# Nanobody mutations at the interface with redox-active disulfide protein 2

The target is bacterial redox-active disulfide protein 2.

Target sequence: MLIEVFGPGCAKCETLLRNAKAAVEQSGGDHAVVKISDYAAMAARGILSTPALAIDGQLKFQGKVASPTEILDLIKA

Starting nanobody, numbered sequentially like the target: QVQLQESGGGLVQAGGSLRVSCAASGRTFDIGLMAWFRQAPGKEREFLAAMFPGGTTRYGDSVRGRFTISRDYAKNSVDLQLDGLRPEDTAVYYCAATDYVVPLRRADLYEYWGQGTQVTVSS

Predicted complex (target, then binder):
Amino acid sequence: MLIEVFGPGCAKCETLLRNAKAAVEQSGGDHAVVKISDYAAMAARGILSTPALAIDGQLKFQGKVASPTEILDLIKA
Amino acid sequence: QVQLQESGGGLVQAGGSLRVSCAASGRTFDIGLMAWFRQAPGKEREFLAAMFPGGTTRYGDSVRGRFTISRDYAKNSVDLQLDGLRPEDTAVYYCAATDYVVPLRRADLYEYWGQGTQVTVSS
């Protein structure tokens, strides 16, 4: 799976990125985590509030910092 | 910017052991993966092992059971213990890193590379 973390580099955005990396590590799967900080890319995806997270191109949430457990649950769903 | 420096290579007899180290410096707090690759003459770079930030390890099939990746927090390094060395293990050993998580074998996706350390295994 590809996990995309959106945000311009704020403290909450970096926390979400760390949580996504931890979730992927805990999953044991061969997943990828990347950060997208391009405002045009975020606007194109309909993101109004950062940080946001998408899995395989599907926006899962915006405007919050999910825990590693919450992200792991989304990966397994 | 992250800078990686390998050390610990050298000449060793078959059946011997060697420890190579990868020291990371610069802006290291965001590193998502650190990995070891090797490249023998005339071959593509081969994935050996990776370390996730939480300490989880992964190994390539050809070295499973013989090589052990570990982290030295005091030195801020990721080390690879090479045991049961054979002449076919002769290669330049490279440390690589990325700020993200990438498919482990995709050398082209790792952002940061060391200059490499030579390991030569004699018969």

All structures and binding outcomes described here are computational predictions, not measurements.

## CDR2 and the target helix

As a result of P53R, in the binder's CDR2, predicted affinity toward the target falls. The original proline only grazes E25 on the target helix, and with arginine the model cannot place the binder reliably. A positive charge near a glutamate might seem attractive, but proline also restricts the backbone, and its loss may unsettle the loop. The starting design remains the incumbent.

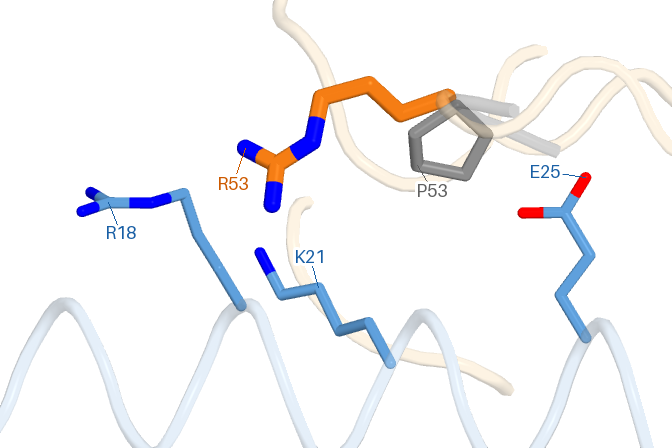
P53R is overlaid on the earlier design's pose near target R18, K21 and E25, with the old side chain in gray, the new one in orange and target residues in blue. Dashes in these pictures mark polar contacts in a single prediction; the text goes by what most predictions agree on, which may be fewer bonds.

Per the model, F52L in CDR2 together with D99Q in CDR3 probably lowers affinity. In the incumbent, F52 rests against target E25 and D99 forms a backbone hydrogen bond with target K21, whereas the mutant has no dependable pose. It gives up both an aromatic ring and a negative charge, and either could be responsible. Neither mutation is kept.

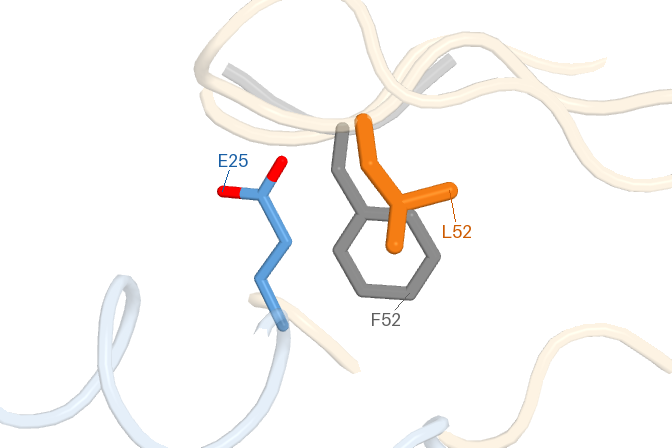
F52L is shown beside target E25.

In the mutant combining F52Y and G54L, both in CDR2, predicted recognition of the target is far better. Tyrosine lies against target E25 as phenylalanine did. Leucine preserves the backbone hydrogen bond to E25 and adds packing against target A22 and E25, which glycine has no side chain to provide. Covering more of the helix may help, although this comparison cannot divide the credit. The double mutant becomes the incumbent.

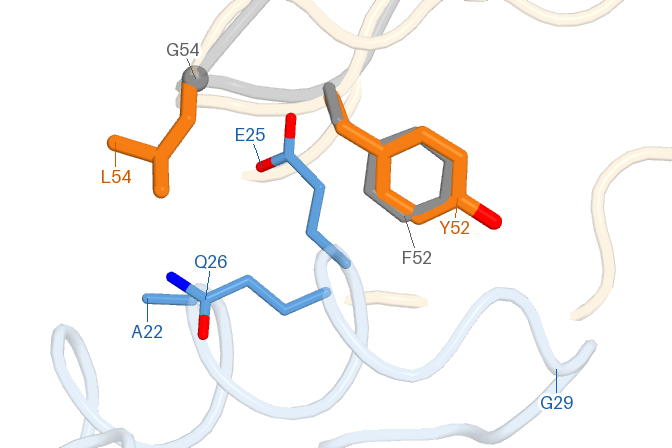
G54L and F52Y are shown with target A22, E25, Q26 and G29.

With L54Q, the binder gains predicted affinity. Glutamine keeps the packing and backbone hydrogen bond with target E25 but leaves A22, and its polar tip may suit this charged surface better than leucine does. CDR1 changes too: the backbone hydrogen bond to target K21 passes from binder D30 to I31. Binder D30 also loses a salt bridge with target R18 and an unfavorable approach to the like-charged target E14, so some of the gain may arise away from the mutated site. Q54 is carried forward.

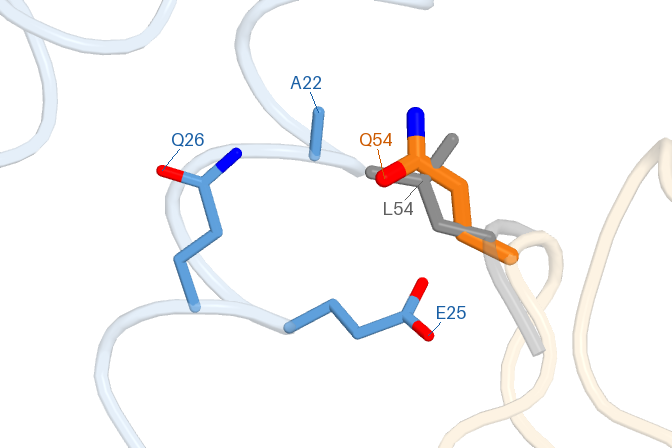
L54Q is shown with target A22, E25 and Q26.

The model suggests that reverting Y52 to phenylalanine, Y52F, greatly lowers affinity. Either ring lies against target E25, but the mutant loses a backbone hydrogen bond between binder L104 in CDR3 and target D30. Since the residues differ only by a hydroxyl, that group appears to matter, perhaps by helping to seat the binder, though no hydrogen bond from it to the target is seen. Y52 stays.

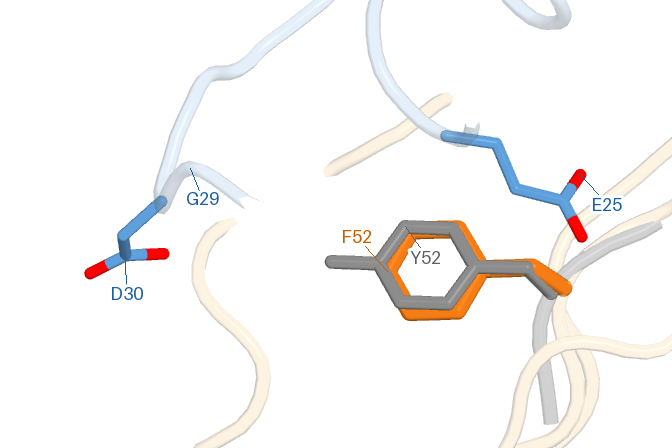
Y52F is shown with target E25, G29 and D30.

In the Q54I mutant, predicted recognition is much poorer. Glutamine's packing and backbone hydrogen bond with target E25 give way to an uncertain pose. Hydrophobicity alone is an unlikely cause, since leucine was accommodated here. Isoleucine branches at its β-carbon, next to the backbone, and may hinder the conformation that this turn needs. The incumbent retains Q54.

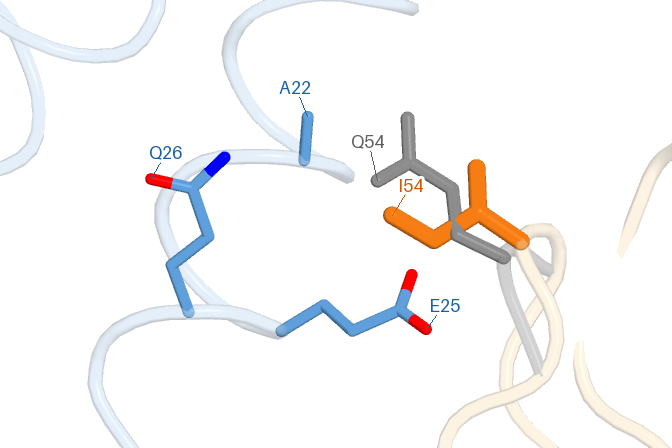
Q54I is shown with target A22, E25 and Q26.

## CDR3, the target strand and the supporting loops

As a result of Y100L and V102L in CDR3, much predicted affinity is lost. In the incumbent, Y100 reaches both L17 on the target helix and K35 on the target strand, while leucine merely brushes V33. Binder position 102 stays peripheral, with valine skimming target D30, H31 and A32, and leucine only D30 and H31. Losing the broad aromatic surface is the likelier cause, but the mutations are not tested separately. Both are discarded.

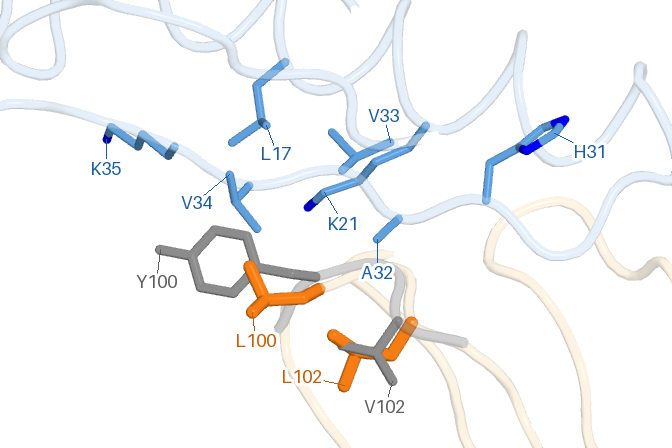
Y100L and V102L are shown with target L17, K21 and the stretch from H31 to K35.

According to the model, P103T in CDR3 probably weakens binding sharply. Proline sits against A32 on the target strand, and threonine leaves the complex without a trustworthy arrangement. The residues are similar in size, but threonine is more polar and lacks the ring that may hold CDR3 in shape. P103 remains.

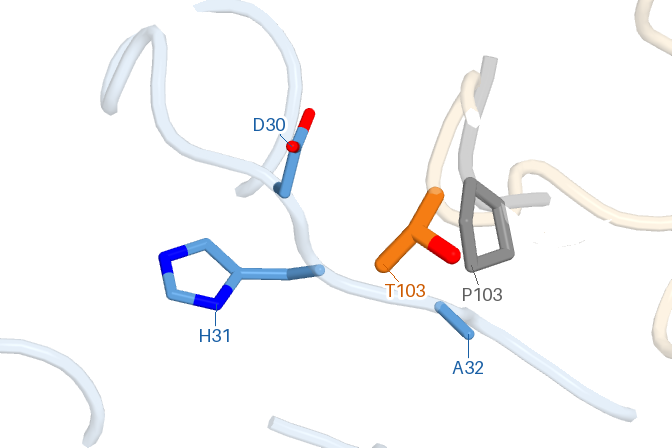
P103T is shown with target D30, H31 and A32.

In the CDR2 mutant G55N, modelled recognition is far poorer. G55 makes a backbone hydrogen bond to target E25, and with asparagine no convincing pose emerges. Glycine allows tight turns and close approach, so a side chain here may strain or crowd the loop around the glutamate. The glycine is kept.

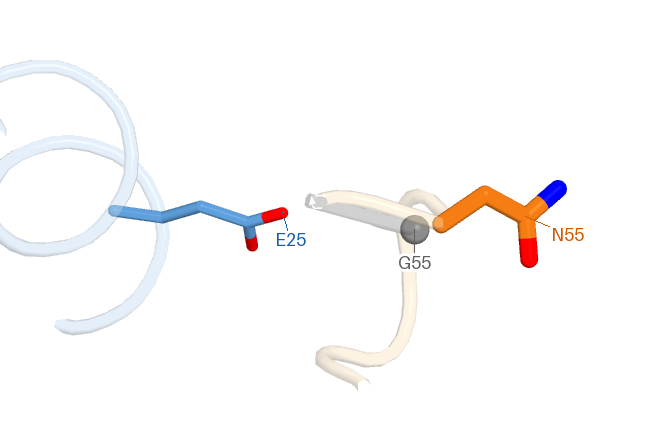
G55N is overlaid on the earlier design's pose beside target E25.

L104E, in CDR3, brings a large loss of predicted affinity. L104 forms a backbone hydrogen bond with D30 in the target loop, whereas the mutant cannot be positioned with confidence. Glutamate would put a negative charge near that aspartate, making repulsion a plausible cause, although leucine may also support its own loop. The mutation is set aside.

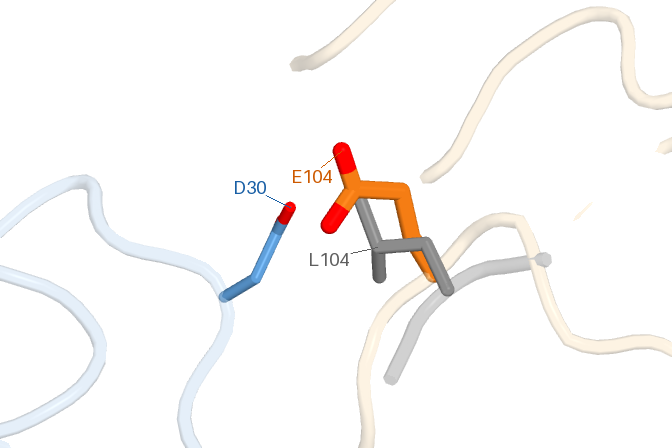
L104E is shown beside target D30.

Per the model, P103F probably reduces affinity substantially. Proline's contact with target A32 is replaced by an unresolved binding mode. Phenylalanine is nonpolar, so its failure alongside threonine's suggests that hydrophobicity is not enough and that proline's compact, constrained shape matters. The incumbent is unchanged.

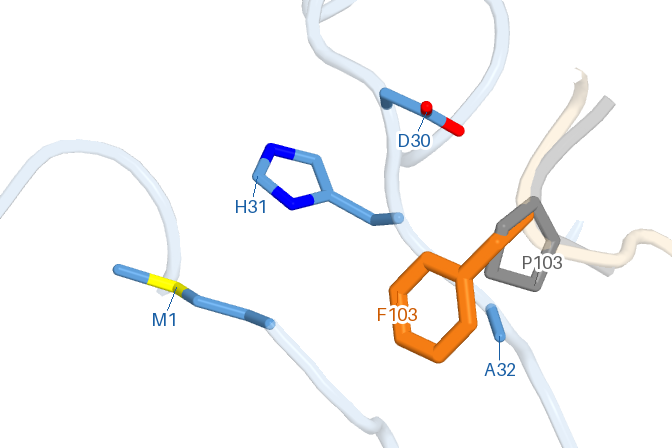
P103F is shown with target M1, D30, H31 and A32.

In the mutant carrying I31P in CDR1 and V101Y in CDR3, predicted recognition is much worse. Before mutation, I31 makes a backbone hydrogen bond to target K21, while V101 nestles against target K21 and V33 and pairs with V33 backbone to backbone. Afterward, the pose is unreliable. Proline could distort CDR1, or tyrosine could be too bulky between helix and strand, and the result does not distinguish these possibilities. Neither is adopted.

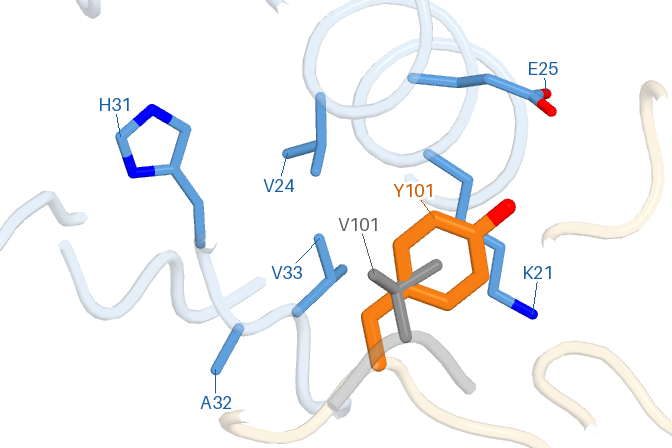
V101Y is shown with target K21, V24, E25, H31, A32 and V33.

As a result of P103E, predicted affinity drops steeply. The proline that lay against target A32 is gone, and again the model settles on no clear pose. A charge near target D30 could add a penalty, but neutral replacements fare badly too, so loss of proline's geometry is the simpler interpretation. P103 stays.

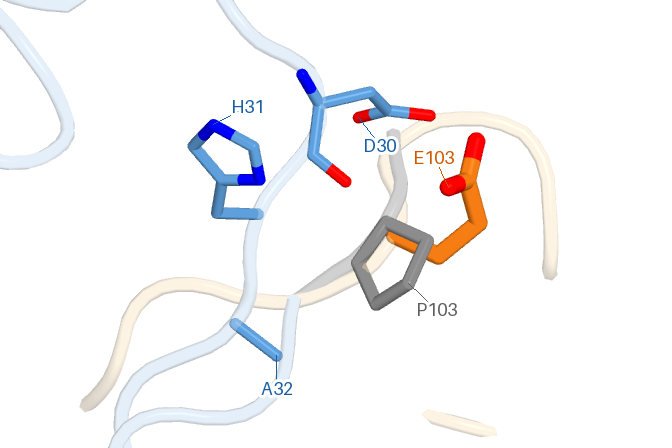
P103E is overlaid on the earlier design's pose near target D30, H31 and A32.

The model indicates that I31L together with P103V probably costs a great deal of affinity. Without a credible pose, neither the backbone hydrogen bond from binder position 31 to target K21 nor the contact of position 103 with target A32 can be confirmed. Both mutations retain nonpolar character and roughly the original size. The result fits a need for P103, but I31L may contribute, and both are dropped.

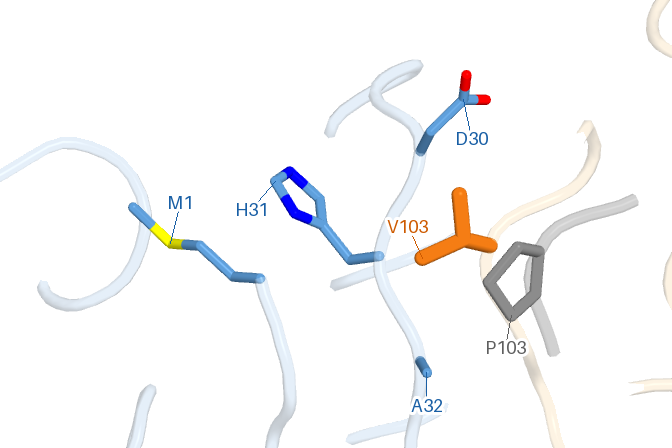
P103V is shown with target M1, D30, H31 and A32.

## Binder positions around target K21, E25 and V33

In the mutant combining P53Y and V101M, predicted recognition is far poorer. Tyrosine, like proline, has only a glancing contact with target E25. Methionine retains valine's packing with target K21 and V33 and its backbone pairing with V33, and additionally reaches target V24 and A32. Meanwhile, the backbone hydrogen bond to K21 moves from binder I31 back to binder D30. Broader contact thus does not guarantee a better design, though neither mutation can be blamed individually. The incumbent stands.

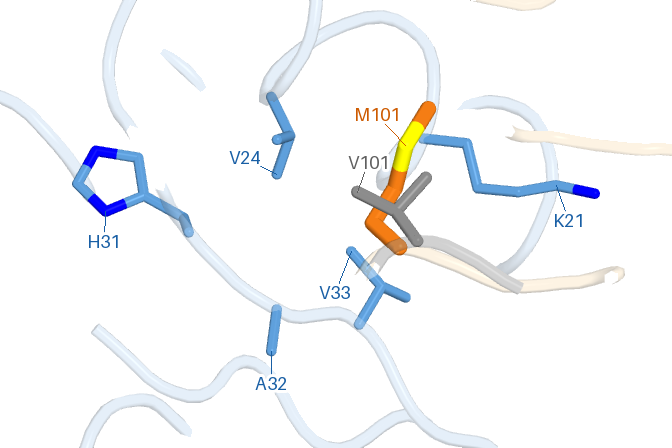
V101M is shown with target K21, V24, H31, A32 and V33.

With Y52H, a large part of the predicted affinity is lost. Tyrosine lies against target E25, but histidine yields no well-defined complex. Its smaller, more polar ring apparently cannot reproduce the combination of broad surface and distant hydroxyl that tyrosine offers. Y52 is retained.

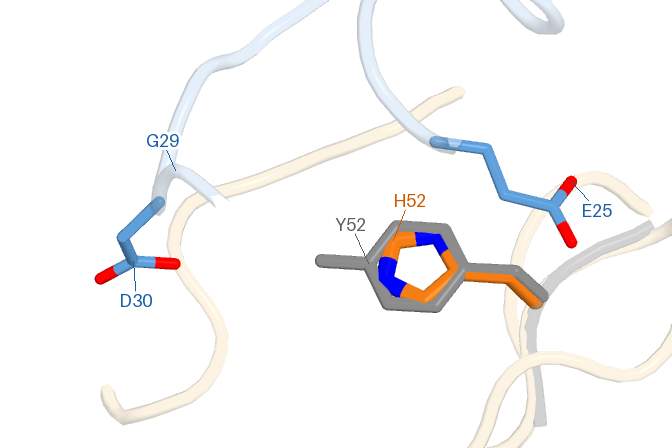
Y52H is shown with target E25, G29 and D30.

Per the model, V101I probably boosts affinity. Isoleucine has the same partners as valine, resting against target K21 and V33 and keeping the backbone-to-backbone hydrogen bond with V33, so the contacts alone do not explain the gain. It preserves the β-branching that favors an extended backbone, and its extra carbon may fill the space between helix and strand more snugly. This mutant becomes the incumbent.

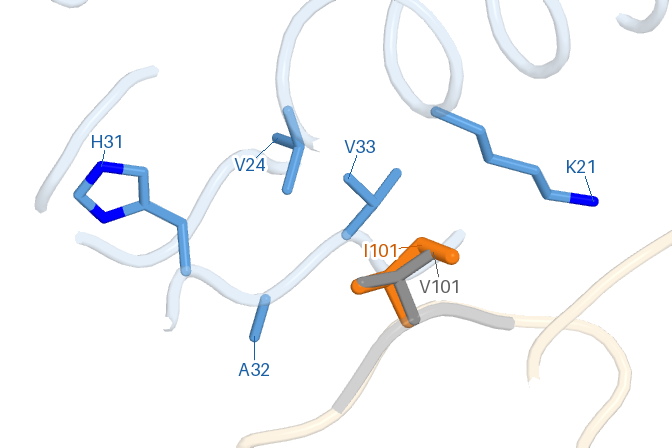
V101I is shown with target K21, V24, H31, A32 and V33.

When Y52F is made in this I101 background, predicted recognition is poorer, though by less than before. Phenylalanine again takes over tyrosine's contact with target E25, and this time no other interaction is lost. The preference for tyrosine therefore holds in both backgrounds, and the earlier loss of the binder L104 hydrogen bond cannot be its whole explanation. Y52 stays.

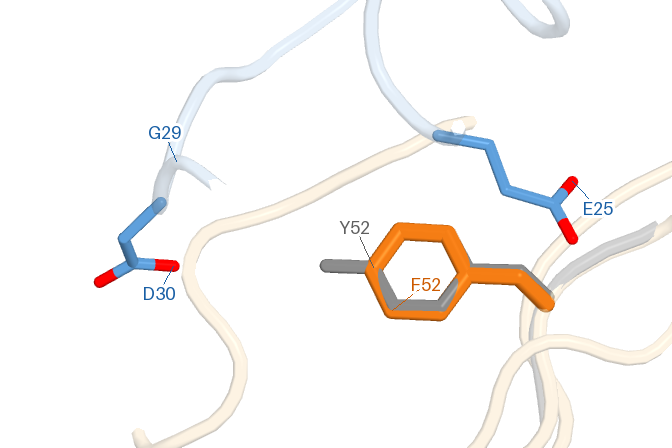
Y52F is shown with target E25, G29 and D30.

As a result of P53L, predicted affinity falls sharply. Leucine touches target E25 as lightly as proline does, yet the backbone hydrogen bond to target K21 shifts from binder I31 to binder D30. The same shift appeared in the mutant containing P53Y, and here it follows from changing position 53 alone. Proline may therefore organize CDR2 and the adjacent CDR1 while contributing little direct contact. The mutation is not kept.

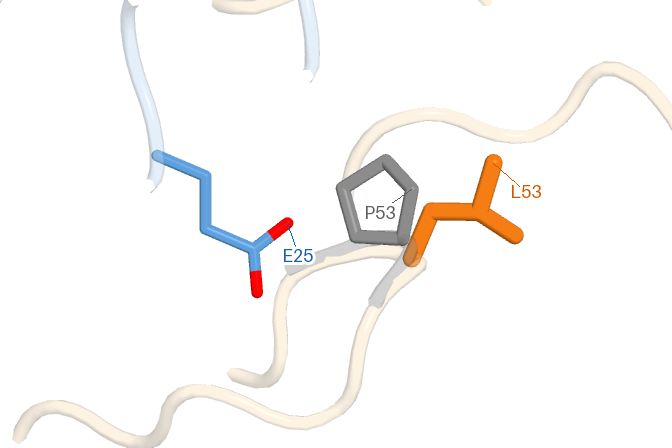
P53L is shown beside target E25.

## What the target asks of a binder

The best design carries F52Y, G54Q and V101I relative to the starting nanobody. It has a confidently modelled interface and is predicted to bind far better than the start.

Its sequence is: QVQLQESGGGLVQAGGSLRVSCAASGRTFDIGLMAWFRQAPGKEREFLAAMYPQGTTRYGDSVRGRFTISRDYAKNSVDLQLDGLRPEDTAVYYCAATDYIVPLRRADLYEYWGQGTQVTVSS

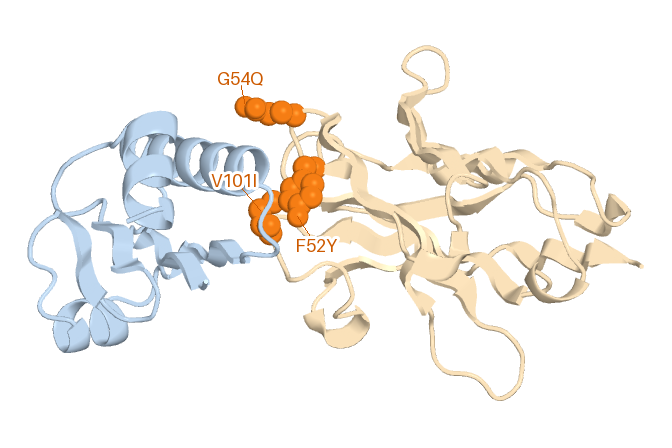
The whole final complex is shown with the target in pale blue, the binder in pale orange and the side chains that differ from the start as orange spheres.

On the target helix, the predictions favor a CDR2 that closes around E25. Binder Q54, G55 and T56 make backbone hydrogen bonds to this glutamate, with further hydrogen bonding and packing from T56. Position 52 does best with tyrosine, position 54 with a polar side chain unbranched near the backbone, and position 55 with glycine. Target K21 is held by backbone hydrogen bonds with binder I31 and D99.

Along the target strand, the predictions favor a β-branched hydrophobic residue at binder position 101, isoleucine over valine, lying against target K21 and V33 and pairing with the V33 backbone. An aromatic residue at position 100 appears useful for spanning target L17 and K35, although that evidence comes from a double mutant. Binder L104 extends the interface to target D30 through a backbone hydrogen bond.

The predictions argue against replacing binder P53 or P103, whose value seems to lie largely in loop shape. They also disfavor removing the Y52 hydroxyl, β-branching at position 54, an added side chain at 55 and a negative charge at 104. Overall, they favor modest side-chain changes that preserve the loops' backbone hydrogen bonds to the target.